# Minibinder design against a GIY-YIG domain-containing protein

Target, a GIY-YIG domain-containing protein: MTACVYILASRPHGAIYIGCTADLRRRVAQHRAGAVKAHTRIYGIHTLVWFETHGDLAEARLRERRLKRWRRRWKDALIGEHNPHWQDITAFIPD

Starting binder: MKILEKFKIKFKDGTVYLVIFYYDPKKKERPYRIAIINLDTGSKFYFHFSSEKMAKKWIKNLERKQ

The predicted pose of the binder on its target:
Amino acid sequence: MTACVYILASRPHGAIYIGCTADLRRRVAQHRAGAVKAHTRIYGIHTLVWFETHGDLAEARLRERRLKRWRRRWKDALIGEHNPHWQDITAFIPD
Amino acid sequence: MKILEKFKIKFKDGTVYLVIFYYDPKKKERPYRIAIINLDTGSKFYFHFSSEKMAKKWIKNLERKQ
Repeated sequence: MTACVYILASRPHGAIYIGCTADLRRRVAQHRAGAVKAHTRIYGIHTLVWFETHGDLAEARLRERRLKRWRRRWKDALIGEHNPHWQDITAFIPD
Repeated sequence: MKILEKFKIKFKDGTVYLVIFYYDPKKKERPYRIAIINLDTGSKFYFHFSSEKMAKKWIKNLERKQ
């Protein structure tokens, strides 16, 4: 079983949402369909720009909590290190 | 820096990517790295791993999906 911490963005350097899930592919699809989290639906925060795989959901939730406390510029640097153009990386989600 | 593998992969949508799997000893925590370059647009994506085994597993999963 694979748990992920992920970051969605509305546009490069735009609004971001940090979450975790046991099924990243399904969760991203739910955000894009407007089926979860009114905030991401209302503000168009739908592009998967970063993710990190963890061994279980407890690890992912701990990482999520830590990331949410980071300064925004540190979150931007993390995204840029892996995805400098803030492009959709849904195609790279592992099965 | 040492290139471990370099190859092209074609995704189901027809997009061709250049995959460069390499080792960077200057990056102590996650020295095993994969650069993925969209050959149509030039867009680049990077993934970092603490072990060669994890990076190879990631590549195999990516290839299997296509």

All structures here are computer models, and every effect on binding is an estimate that no experiment has tested.

## Strand 4 and helix 1

The first variant puts H48Y into the starting binder, which serves as the current lead. Binder H48, on strand 4, rests against target E81 and H82. With H48Y, predicted binding weakens. The tyrosine keeps both contacts and adds a hydrogen bond to the backbone of E81, so the contacts do not explain the loss. The larger ring may fit less comfortably.

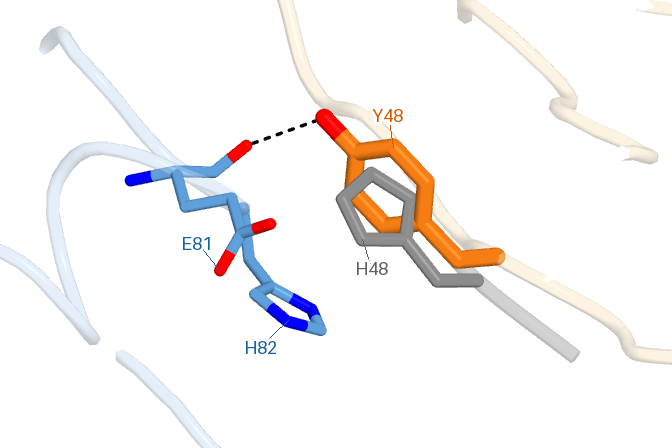
H48Y beside target E81 and H82, with the old side chain in gray, the new one in orange and target residues in blue. Each close-up shows one of several predicted models, with close polar atoms joined by dashes; only those that persist from model to model count as bonds in the text.

L62Y changes a leucine on binder helix 1 that only grazes target A91 and F92. This variant is predicted to bind more loosely than the current lead. Tyrosine reaches F92, but binder F45 loses contact with target Q87 and binder K65 with target D95, while binder S43 settles against target H85 and Q87. The bulky ring probably displaces its neighbors.

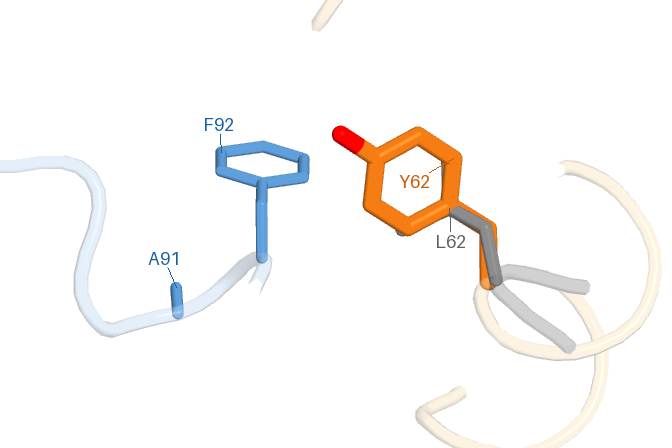
L62Y with target A91 and F92.

K65E reverses a charge on helix 1. Binder K65 hydrogen-bonds to the backbone of target A91 and I93 and lies against D95, close to the like-charged target R25. As long as K65E is included, the binder is expected to underperform the current lead. Glutamate still touches D95, but it loses the hydrogen bonds and likely repels that aspartate.

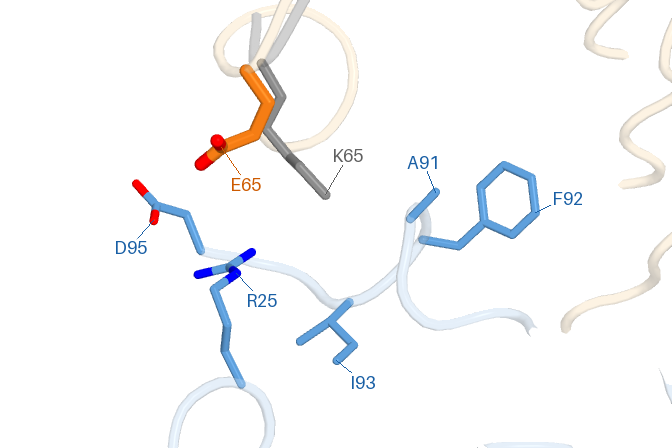
K65E with target R25, A91, F92, I93 and D95.

## Around target F92

I36E replaces an isoleucine on binder strand 3 that sits against target F92. The takeaway for I36E is that predicted binding deteriorates sharply. The variant cannot be placed reliably on the target, so its contacts are unknown. A plausible cause is the cost of burying a carboxylate beside an aromatic ring.

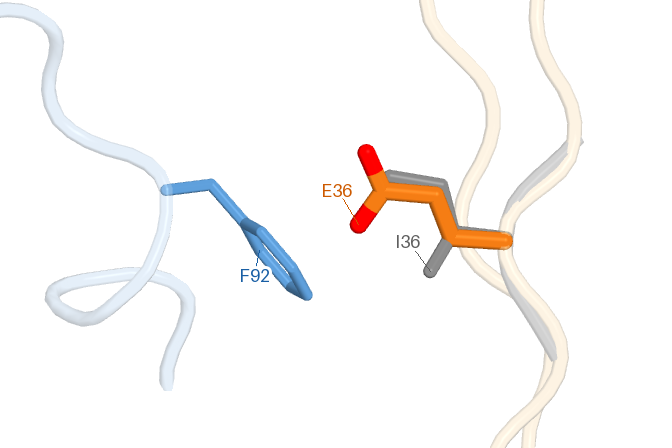
I36E near target F92, with the variant overlaid on the earlier design's pose.

K65P removes the binder lysine that reaches target D95 and the backbone on either side of F92. The mutation is predicted to be unfavorable for binding. Proline makes no lasting contact with the target. It has neither lysine's reach nor its hydrogen-bond donors, and it may also disturb the end of the helix.

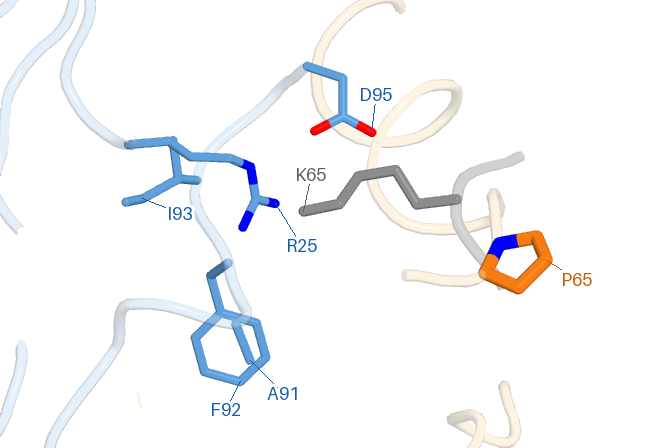
K65P with target R25, A91, F92, I93 and D95.

Y17F takes the hydroxyl off a tyrosine on binder strand 2 that contacts target F92. With Y17F, modeled binding holds steady. Phenylalanine meets F92 too, suggesting that the ring does the work and the hydroxyl is dispensable. The tyrosine stays in the lead.

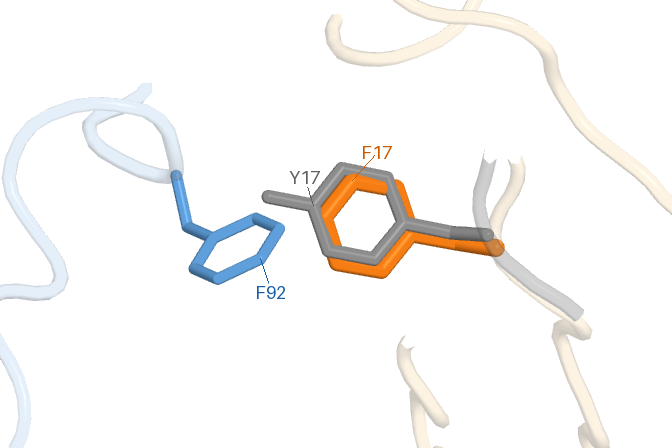
Y17F with target F92.

Y17R exchanges the same binder ring, next to target F92, for a charged side chain. The prediction is a far looser binder than the current lead, and modeling yields no trustworthy arrangement of the complex. Since both aromatic residues work here, the position probably needs a largely nonpolar surface that arginine cannot supply.

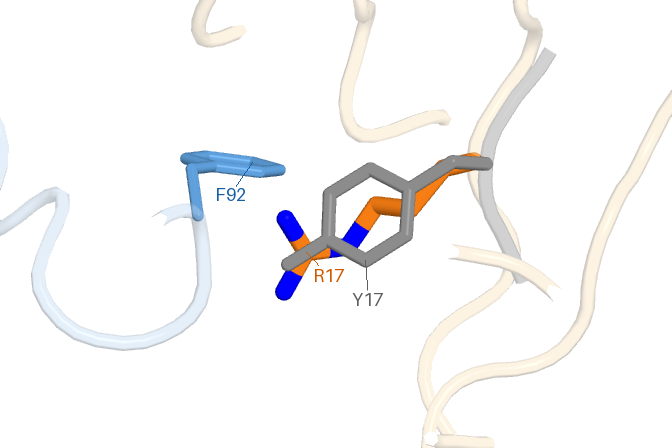
Y17R with target F92.

V19I adds one carbon to a valine on binder strand 2 that has no stable contact with the target. As long as V19I is included, the binder is expected to outbind the current lead, and this variant takes its place. Isoleucine does not engage the target either, and contacts between binder F45 and target Q87 and between binder Y46 and target P84 disappear. The interface offers no explanation, though better packing within the binder is a possibility.

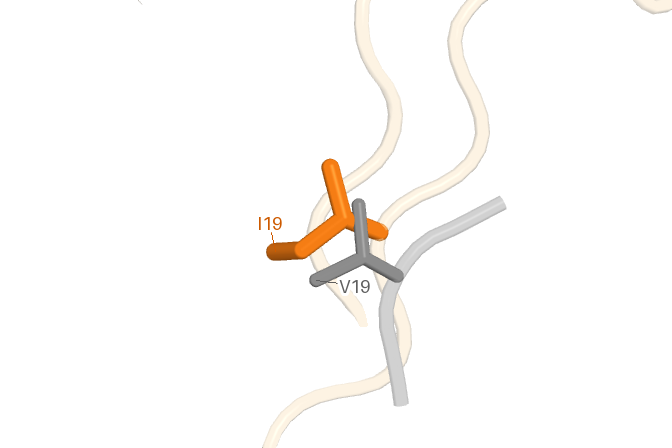
V19I, with no target residue near enough to be drawn.

## The H82 edge and the helix 1 face

Y46S shrinks a residue on binder strand 4. The tyrosine lies against target H82, and the two share a backbone-to-backbone hydrogen bond. The upshot for Y46S is that predicted binding holds steady, so the lead is unchanged. Serine gives up the side-chain contact but keeps the hydrogen bond, which suggests that the backbone pairing matters more than the ring.

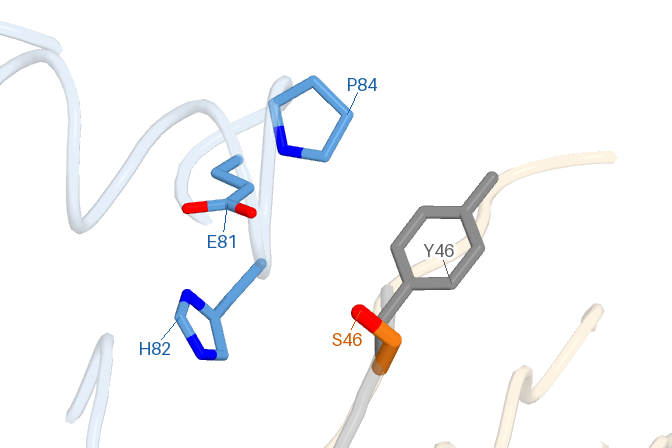
Y46S with target E81, H82 and P84.

K65Y puts an aromatic ring in place of the binder lysine that touches target D95 and bonds to the backbone of A91 and I93. It is predicted to be strongly unfavorable for binding. Tyrosine keeps those backbone bonds and both touches and hydrogen-bonds to target R25, but it leaves D95. Binder N61 also loses D95, and binder R33 loses its salt bridge to target E81, although binder R64 and Y46 gain contact with target D95 and P84, respectively. All three replacements for K65 remove a positive charge near D95, which may be their shared weakness.

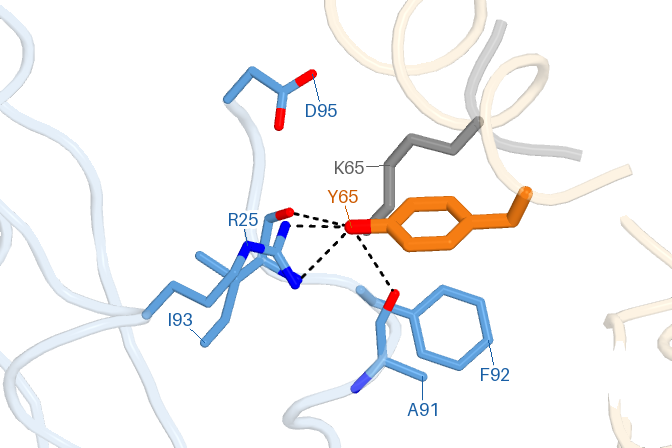
K65Y with target R25, A91, F92, I93 and D95.

L62I swaps the binder leucine, which in the current lead contacts target F92, for its isomer. With L62I, computed binding stays about level, and leucine is retained. Isoleucine makes the same contact. Taken with the tyrosine variant, this suggests room for a medium-sized aliphatic side chain but not a large ring.

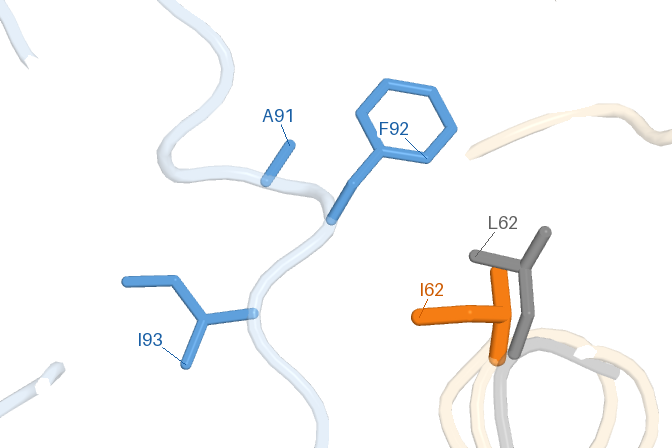
L62I with target A91, F92 and I93.

W58F trims a tryptophan on binder helix 1 that lies against target F92 and P94. This variant is predicted to bind far more tightly and becomes the current lead. Phenylalanine keeps P94 and trades F92 for target F51. Binder F45, Y46 and K65 gain contact with target Q87, P84 and A91, respectively, while binder N61 and K65 lose contact with target D95. The smaller ring probably lets the two hydrophobic surfaces seat together better.

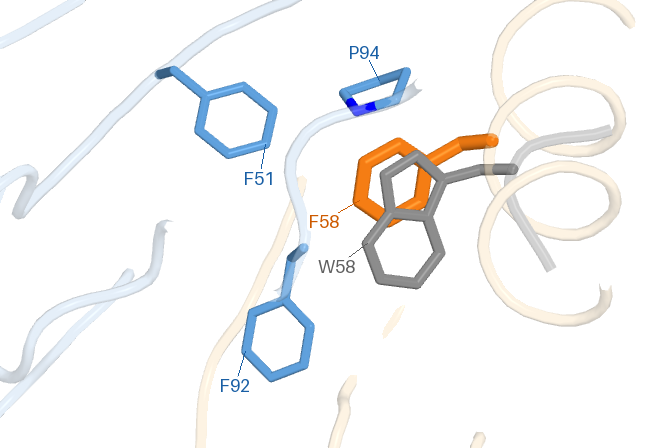
W58F with target F51, F92 and P94.

## Strand 4 and the rim of the interface

F45Y adds a hydroxyl to a ring on binder strand 4 that nestles among target N83, Q87, I89 and F92. As long as F45Y is included, the binder is expected to fall short of the current lead. Tyrosine hydrogen-bonds to Q87 and keeps I89 and F92, but loses N83. The new bond may not repay the cost of stripping water from the hydroxyl in a snug site.

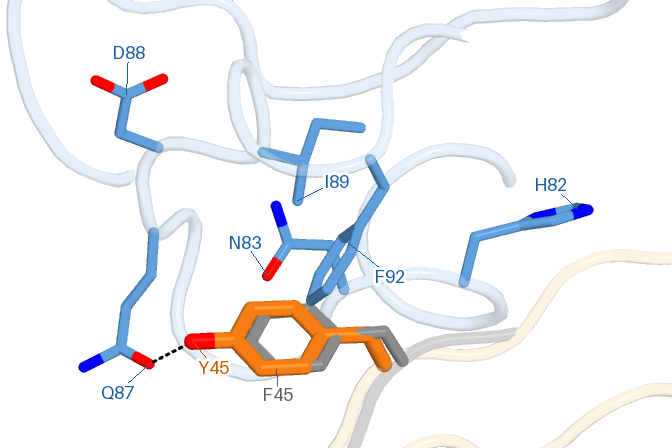
F45Y with target H82, N83, Q87, D88, I89 and F92.

R30Y changes a binder loop arginine that touches target E52 and forms a salt bridge with it, near the like-charged target R63. The takeaway for R30Y is that predicted binding holds steady, and arginine stays. Tyrosine merely brushes E52 and R63. Losing the attraction may be offset by losing the repulsion, or the salt bridge may contribute little.

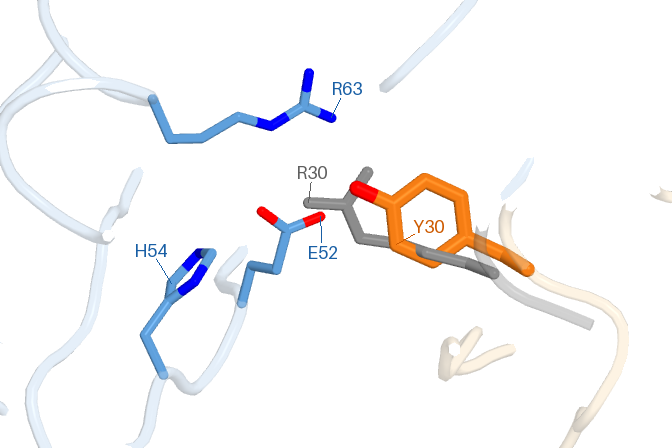
R30Y with target E52, H54 and R63.

F47R replaces a phenylalanine on binder strand 4 that contacts target F51, I89 and F92. The mutation is predicted to be highly unfavorable for binding. Arginine retains only F51, and its neighbors shift, with binder F58 leaving target F51 and binder F45 trading target Q87 for H82. A charge in the middle of this hydrophobic patch likely disrupts the packing around it.

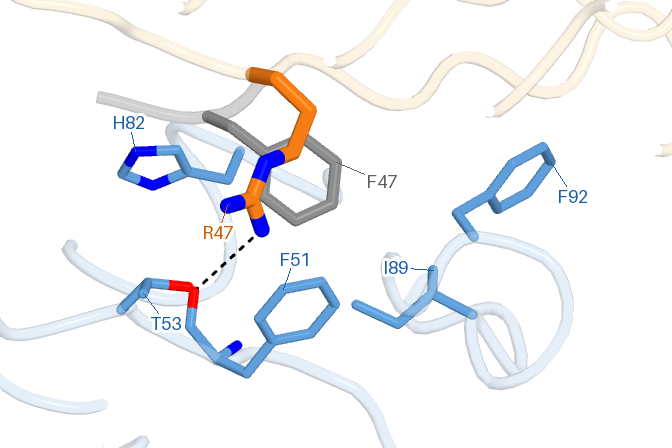
F47R with target F51, T53, H82, I89 and F92.

Y46L replaces the binder tyrosine that pairs with the backbone of target H82 and now rests against both H82 and P84. With Y46L, predicted binding improves, and the variant becomes the current lead. Leucine lets go of P84 but keeps the pairing and the H82 contact, and its backbone makes a further hydrogen bond to H82. Binder K27 gains a salt bridge to target E81, and binder R30 bonds to the backbone of target T53. Binder H48 leaves target E81 and moves its hydrogen bond from target H82 to E52. Leucine may let the strand settle better than tyrosine does while keeping a contact that serine lacks.

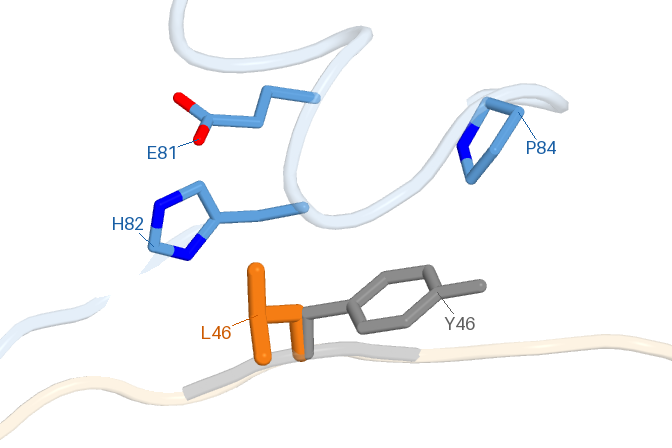
Y46L with target E81, H82 and P84.

S43Y enlarges a serine on binder strand 4 that hydrogen-bonds to target Q87. The variant is predicted to be on par with the current lead and is not carried forward. Tyrosine gives up the bond and instead lies against target H85 and Q87, apparently an even exchange.

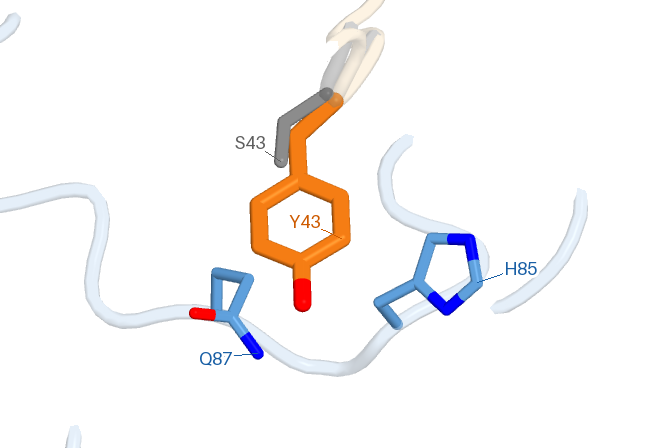
S43Y with target H85 and Q87.

H48T shortens the binder histidine, which now hydrogen-bonds to target E52 and touches both E52 and H82. With H48T included, the binder is expected to track the current lead closely, so histidine stays. Threonine keeps only H82. Binder K27 loses its salt bridge to target E81, while binder M54 gains contact with target G55. The position seems to accept a smaller side chain more readily than the larger tyrosine, though the two were tried in different leads.

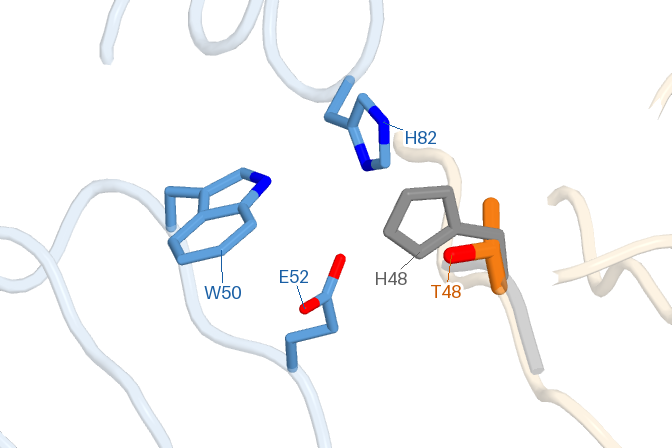
H48T with target W50, E52 and H82.

K57R changes a lysine on binder helix 1 that only skims target M1 and T2. The upshot for K57R is no real change in predicted binding, and it is not kept. Arginine has no persistent contact with the target, so this position probably lies too far out for a like-for-like swap to matter.

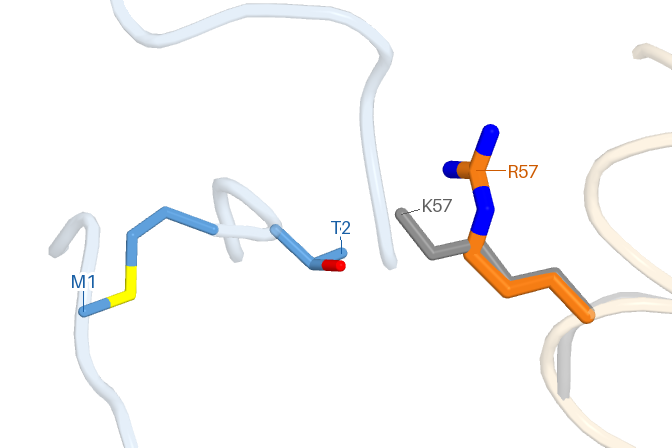
K57R with target M1 and T2.

## What the target wants

The best design overall carries V19I, W58F and Y46L, and is predicted to bind far better than the starting binder, with a confidently modeled interface.

Final binder: MKILEKFKIKFKDGTVYLIIFYYDPKKKERPYRIAIINLDTGSKFLFHFSSEKMAKKFIKNLERKQ

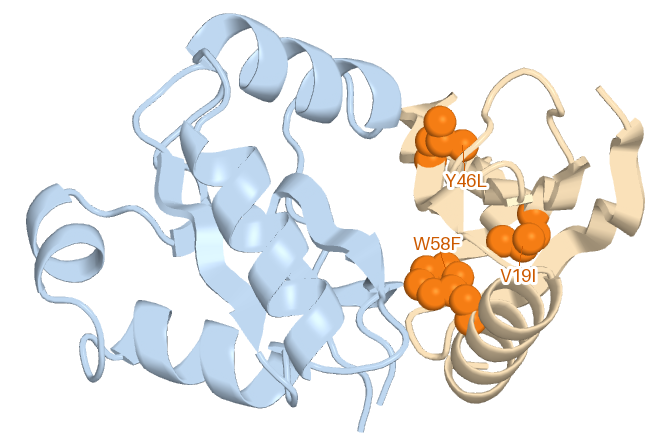
The whole final complex, with the target in pale blue, the binder in pale orange and the side chains that differ from the start as orange spheres.

The predictions favor a well-fitted hydrophobic surface against target F92, F51 and I89. Binder F11, Y17, I36, F45, F47 and L62 surround F92, and F58 meets F51. On the binder, the preferred choices are phenylalanine at 45, 47 and 58, either tyrosine or phenylalanine at 17, and leucine or isoleucine at 62. Isoleucine also suits 36 and, away from direct contact, 19. Charges at 17, 36 or 47 bring large predicted losses, and extra bulk at 58 or 62 or a hydroxyl at 45 is also disfavored.

At the edges, the models favor leucine at binder position 46, with its backbone paired to target H82. They also favor lysine at 65, which bonds to the backbone of target A91 and I93 and forms a salt bridge with D95 in the final design. Glutamate, proline and tyrosine at 65 all weaken predicted binding, as does tyrosine at 48. Binder positions 30, 43 and 57 tolerate the substitutions tried. A new hydrogen bond is a poor guide by itself, since the tyrosines at 45, 48 and 65 each add one and still lower predicted affinity.